User: A binder has to pay for stripping water from a surface that mixes charged side chains, aromatic rings and exposed loop backbone. Which side chains make that worthwhile on this target, a gamma-glutamylcyclotransferase AIG2-like domain-containing protein from Gammaproteobacteria?

Target: MNKPEYLYHGTRKKLELLNPTQGVGYGVADNERGVYAVSDRELAIPFAISYRPLGDGAIFSVETSKRPPQIVLKDTDVDWNQVGYVYKVSSETFEQIDSEQWLSRVPVKPLEAEEIKPESYRGWIVYKSEI

Starting 94-residue minibinder: SEAEAYFASLSSKERSERFKRAMRDILKNGPPEVRDLFSRYIEQMKGIYGYSAARGFSIPLLERLLEAAKKHAPEELKKFLVFALEMNLEQAKQ

Predicted starting complex, target first:
Amino acid sequence: MNKPEYLYHGTRKKLELLNPTQGVGYGVADNERGVYAVSDRELAIPFAISYRPLGDGAIFSVETSKRPPQIVLKDTDVDWNQVGYVYKVSSETFEQIDSEQWLSRVPVKPLEAEEIKPESYRGWIVYKSEI
Amino acid sequence: SEAEAYFASLSSKERSERFKRAMRDILKNGPPEVRDLFSRYIEQMKGIYGYSAARGFSIPLLERLLEAAKKHAPEELKKFLVFALEMNLEQAKQ
Repeated sequence: MNKPEYLYHGTRKKLELLNPTQGVGYGVADNERGVYAVSDRELAIPFAISYRPLGDGAIFSVETSKRPPQIVLKDTDVDWNQVGYVYKVSSETFEQIDSEQWLSRVPVKPLEAEEIKPESYRGWIVYKSEI
Repeated sequence: SEAEAYFASLSSKERSERFKRAMRDILKNGPPEVRDLFSRYIEQMKGIYGYSAARGFSIPLLERLLEAAKKHAPEELKKFLVFALEMNLEQAKQ
């Protein structure tokens, strides 16, 4: 499998440097310490949007089998006025850890930053309801 | 801490196995409200996955999960699960 030249990292924070963080998750690859990134820019976008859970039953998830990815919300507001960022990074220090995720164990300086305005992605959102 | 050292001694795969084992036990043996709580936690862990899950969780939900884990996690996995949830909570506060 060919290594892409560039990868993408979505975050709500404006950063000059992407520092490793400890992943804690359910999947085999989700518990590594590093900078996580994806080869498909669209998969990074949902993680650049700020969500505000409204209560105990709040849900945020991303359906990654669809294009564009589907953002599934329940009892969760979007902070529509809060911009986020997708950082383009060189893949040089990354290794692939599952079908979608890449990991760098060292800090990564972004090559580019794309500002993400949540209102541009309203069409990606599906609000889950009981009925 | 002892829990931190234990967590650090495991590979990513081993941590995932511990998570799954703890979740399976709680979902089988816990009170209904605790089972519901952890079902929602598992649902939230879907997506792009290793770095982002904690940033999508509500802090009140994580606090409830943490308290429930202290009371209801299987004893041999309790320190592991509590530490993992504390890390989720710390990350969510950032």

Model: We can compare each candidate with the template, the best design so far, on which it is built. All structures and effects on binding here are computed predictions, not measurements.

User: Binder loop residue Y49 hydrogen-bonds to target T64 and rests against T64 and Q101. Would you expect Y49E to help engagement?

Model: No, it is predicted to hinder engagement, so the template stays. No reliable pose emerges, but losing the ring and placing an acid near target D30 may both cost something.

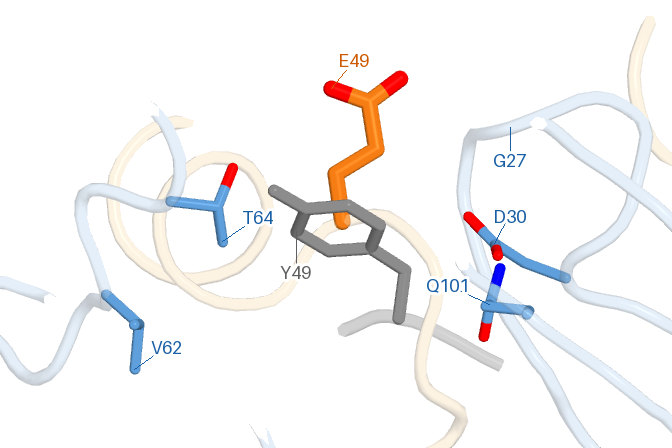
Y49E overlaid on the earlier pose, with the old side chain gray, the new one orange, and target residues including D30, T64 and Q101 blue. The close-ups each come from a single predicted structure, whose polar contacts are dashed; the text counts only contacts that most of the models share.

User: In binder helix 3, R40 hydrogen-bonds to the backbone of target D56. Does the binder attach better after R40N?

Model: No, it is expected to attach about as before, and the template stands. Asparagine lies against target I59, perhaps offsetting the lost bond.

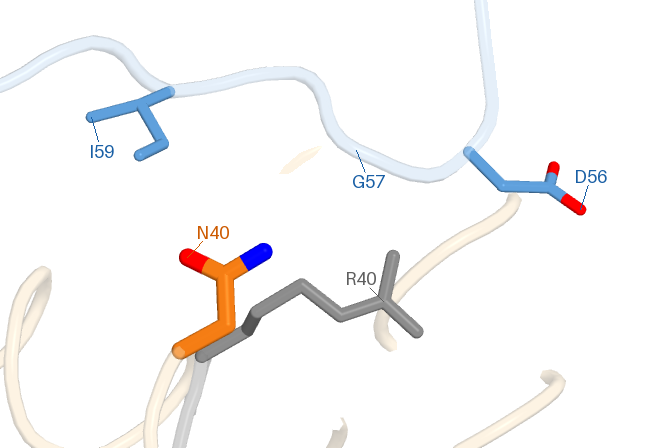
R40N beside target D56, G57 and I59.

User: F7, in binder helix 1, touches target Q22. True or false: F7R weakens binding.

Model: False; predicted binding barely shifts, and F7 stays. Arginine finds no lasting partner, while contacts elsewhere come and go, suggesting that the ring contributes little.

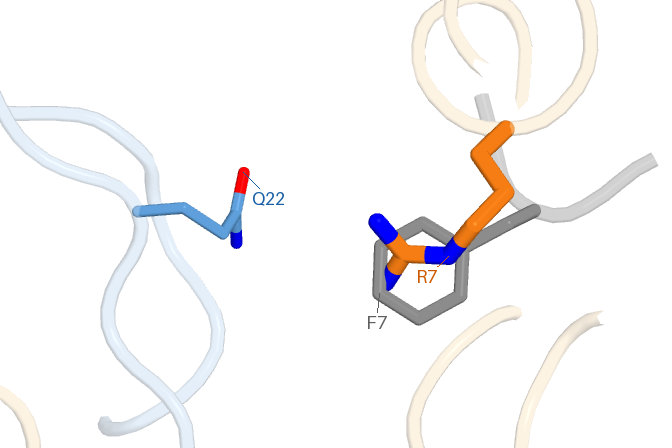
F7R beside target Q22.

User: S12, in binder helix 2, hydrogen-bonds to the backbone of target V28 and N31. Could S12V weaken the interaction?

Model: Yes, the prediction is weaker, so serine stays. The pose is uncertain, but valine has no hydroxyl to make those bonds.

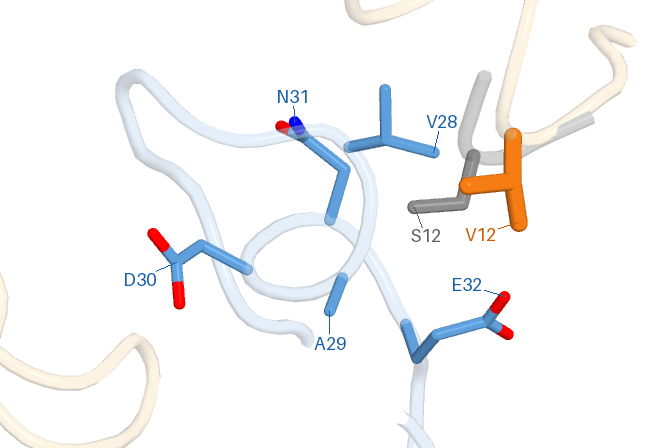
S12V beside the target loop from V28 to E32.

User: R64, in binder helix 4, forms a salt bridge with target D56. Would you expect R64A to help?

Model: No, modelled engagement seems unaffected, and the template is unchanged. The bridge may be dispensable, though there is no dependable pose to explain why.

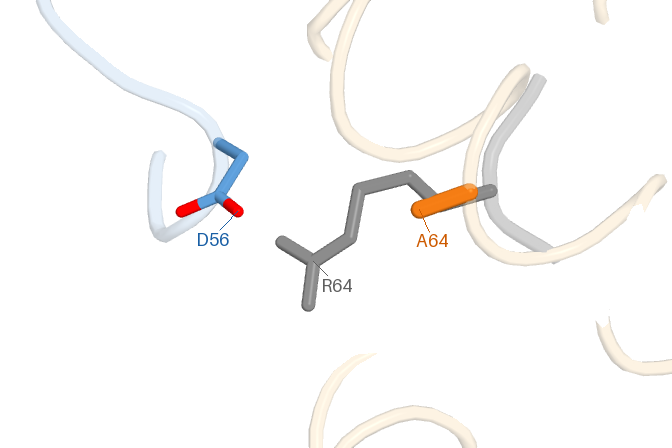
R64A beside target D56.

User: S16, in binder helix 2, hydrogen-bonds to the backbone of target Y26. Does S16A improve attachment?

Model: No, predicted attachment is about as before, so the mutation is not kept. The pose is unresolved, but this hydroxyl seems less important than that of binder S12.

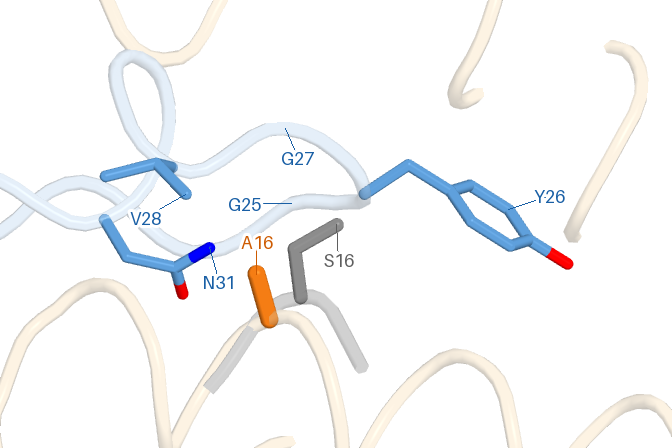
S16A near target G25, Y26 and G27.

User: In the binder loop, I48 has no steady contact, while Y49 meets target T64 and Q101. True or false: I48V with Y49R weakens binding.

Model: False; predicted binding is stronger, and this candidate becomes the template. R49 forms salt bridges with target D30, D98 and E100, while V48 nestles against target G25 and makes a backbone hydrogen bond with Y26. A positive charge plausibly suits that acidic cluster, although this comparison cannot divide the credit between the mutations.

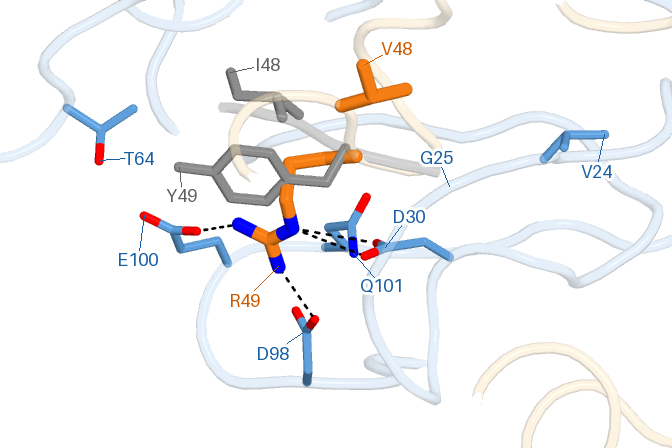
I48V and Y49R near target G25, D30, D98 and E100.

User: Could R49F, replacing the arginine that bridges those acids, weaken the interaction?

Model: Yes, it is expected to, so R49 stays. Phenylalanine leans on target T64 and E100 but cannot form salt bridges, which suggests that charge matters more than bulk here.

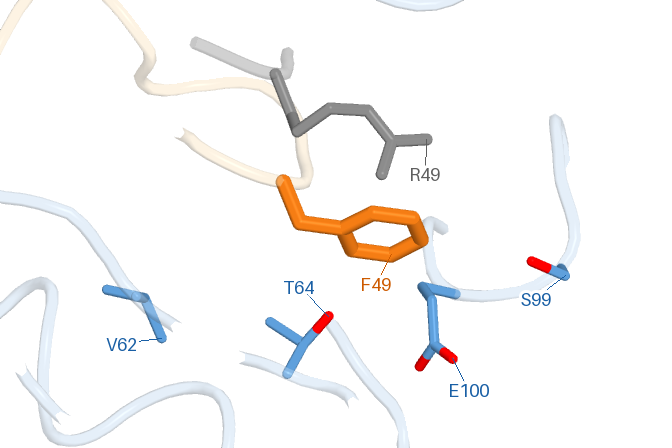
R49F near target T64 and E100, with the old binder overlaid on the new pose.

User: M45, in binder helix 3, lies against target G25 and Y26. Would you expect M45E to help?

Model: No, it is predicted to hinder engagement and is dropped. Glutamate keeps those contacts and hydrogen-bonds to the Y26 backbone, but binder V48 loses its own bond there. Partly burying a charge may cost more than the new bond repays.

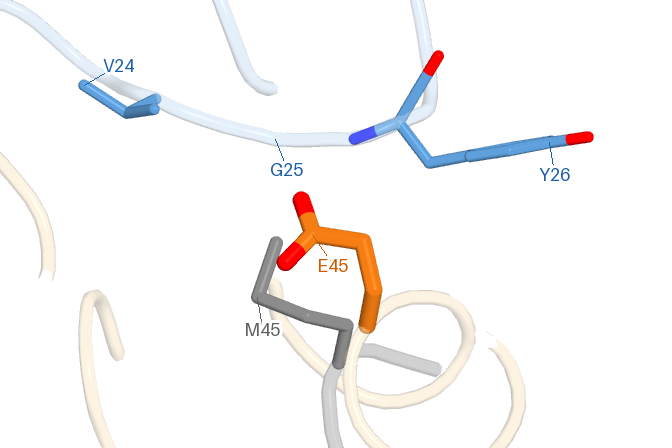
M45E beside target V24, G25 and Y26.

User: Binder R49 bridges the acids, while loop residue R55 sits against target R12 and bonds to the backbone of target F47. Does R49Y with R55T improve attachment?

Model: No, predicted attachment is far poorer, and both arginines stay. No trustworthy pose emerges. Any relief of repulsion from target R12 seems outweighed, but neither mutation can be blamed alone.

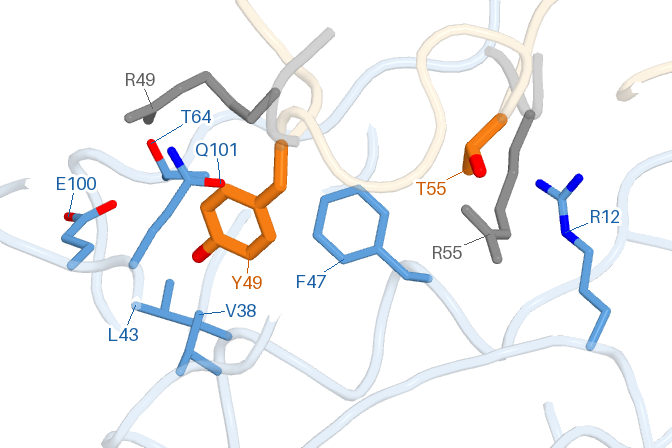
R49Y and R55T near target R12, F47, T64 and E100.

User: A84, in binder helix 5, only grazes target V24. True or false: A84R weakens binding.

Model: False; computed binding strengthens, and R84 joins the template. Arginine lies along target V24 and hydrogen-bonds to the G25 backbone, apparently spanning a gap that alanine cannot.

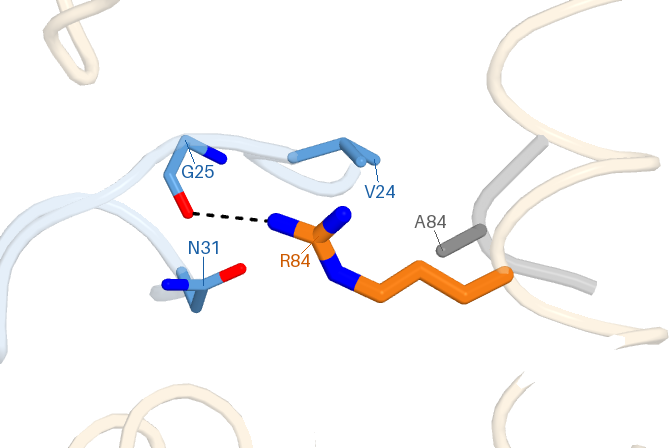
A84R near target V24, G25 and N31.

User: G47, in binder helix 3, has no lasting target contact. Could G47H weaken the interaction?

Model: Unlikely; it is predicted to strengthen it greatly, making this the new template. Histidine settles against target S61. It may fill empty space, and replacing glycine may steady the helix, but the contact alone hardly explains so large a gain.

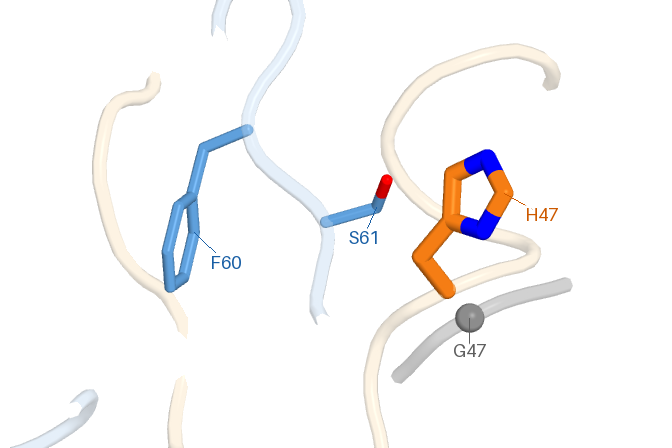
G47H beside target F60 and S61.

User: Binder R49 still pairs with target D30, D98 and E100. Would you expect R49Q to help?

Model: No, modelled engagement suffers badly, so the template holds. Glutamine meets target F47 instead, and the pose shifts. Polarity without charge appears insufficient.

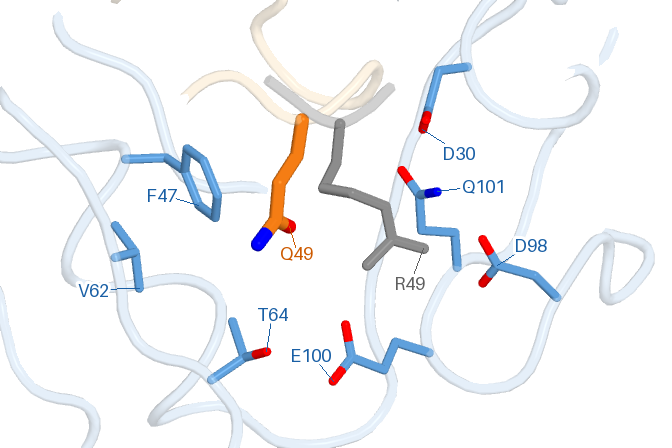
R49Q near target D30, F47, D98 and E100.

User: Binder loop residue G50 hydrogen-bonds through its backbone to target D30 and Q101, and L61, in binder helix 4, touches target D56. Is attachment better after G50D with L61R?

Model: No, it is predicted to be far worse, and neither is kept. R61 bonds to the backbone of target D56, but D50 only brushes target Q101 and loses the glycine's bonds. An acid near target D30 may be unwelcome, though the effects are not separated.

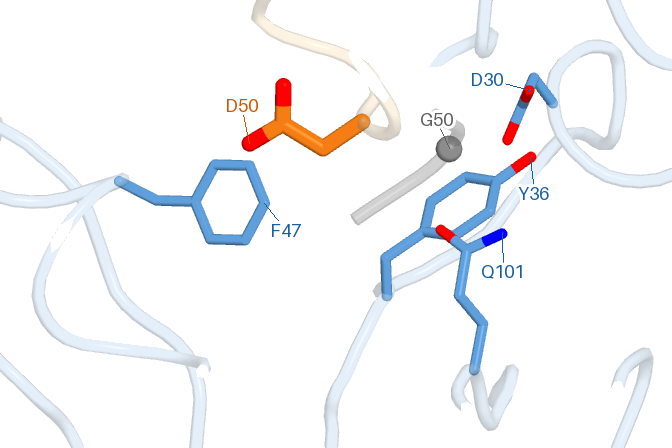
G50D near target D30, Y36, F47 and Q101.

User: True or false: G50V alone, replacing that same hydrogen-bonded glycine, weakens binding.

Model: True; predicted binding is much weaker, so G50 stays. Valine touches target F47, but the glycine's bonds vanish, as does binder V48's hold on target G25 and Y26. The loop probably needs glycine's small size or backbone freedom.

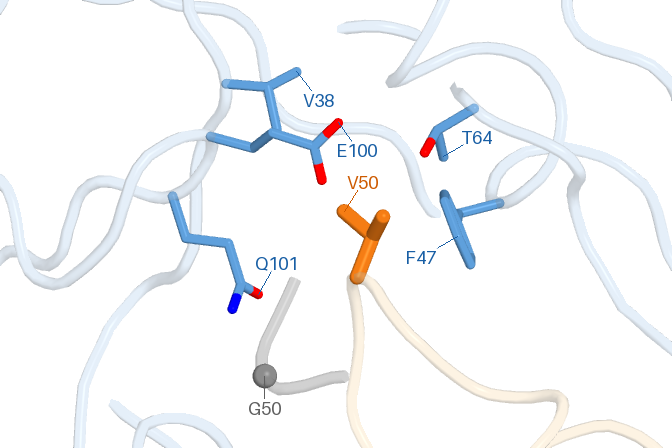
G50V near target F47 and Q101, with the old binder overlaid on the new pose.

User: Could R49M, at the binder position that bridges the acidic cluster, weaken the interaction?

Model: Yes, a large loss is predicted, and the template stays. Methionine rests on target F47 and T64. It offers length without charge, again pointing to the salt bridges.

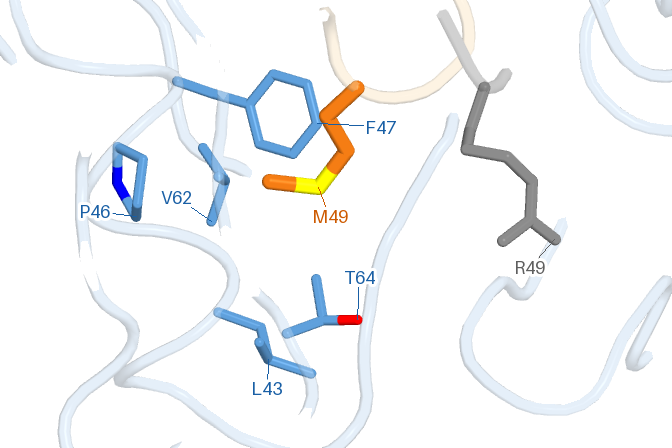
R49M near target F47 and T64, with the old binder overlaid on the new pose.

User: Binder F19, in helix 2, and K46, in helix 3, both press against target Y26. Would you expect F19L with K46I to help?

Model: No, the pair is predicted to hinder engagement severely and is dropped. I46 still touches target Y26, whereas L19 has no steady partner. Lost aromatic packing is a plausible cause, but K46I may contribute.

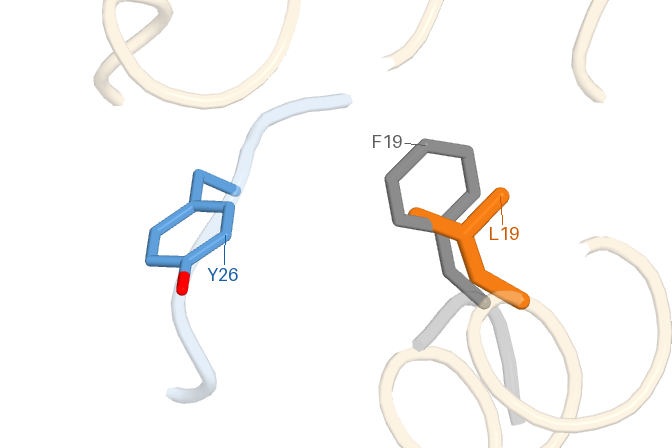
F19L beside target Y26.

User: M87, in binder helix 5, lies against target Q22 and V24. Does the binder attach better after M87Y?

Model: No, it is expected to attach far less well, so methionine stays. Tyrosine still touches V24 and bonds to the Q22 backbone, but binder Q91 loses its bond there. The rigid ring may displace neighbors that flexible methionine accommodates.

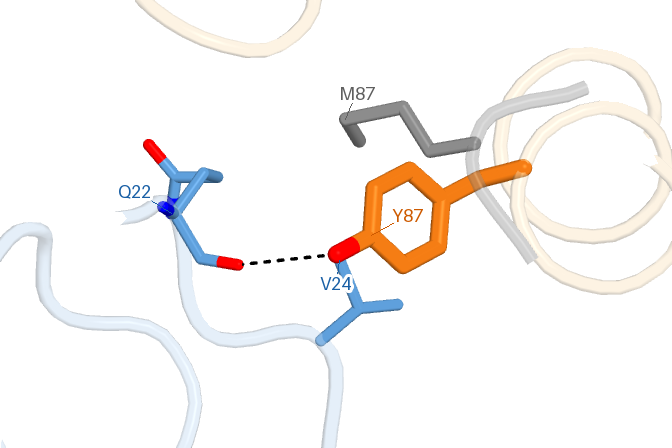
M87Y beside target Q22 and V24.

User: Which design comes out best overall?

Model: The template carrying G47H, I48V, Y49R and A84R. It is predicted to bind far better than the start, with a confidently modelled interface.

Final design: SEAEAYFASLSSKERSERFKRAMRDILKNGPPEVRDLFSRYIEQMKHVRGYSAARGFSIPLLERLLEAAKKHAPEELKKFLVFRLEMNLEQAKQ

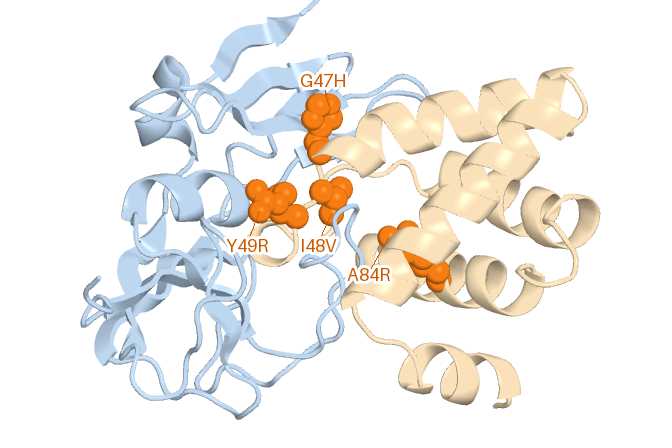
The final complex, with the target pale blue, the binder pale orange, and side chains that differ from the start as orange spheres.

User: What does this target want from a binder?

Model: The predictions most consistently favor arginine at binder position 49, facing target D30, D98 and E100, followed by glycine at 50. In the same loop, V48 pairs with the backbone of target Y26, and Y51 sits among target Y36, V38, L43 and F47, though neither contribution is isolated.

Around that loop, they favor histidine at binder position 47 against target S61, a long hydrogen-bond donor such as arginine at 84 reaching target G25, a small hydroxyl at 12, and flexible methionine at 87. They also favor keeping the binder pair F19 and K46 against target Y26. Binder positions 7, 16, 40 and 64 seem tolerant of the mutations tried.

They disfavor neutral or acidic residues at 49, a side chain at 50, glutamate at 45, valine at 12 and tyrosine at 87. A new hydrogen bond does not by itself improve predicted binding, especially when a neighbor loses its bond to the same target residue.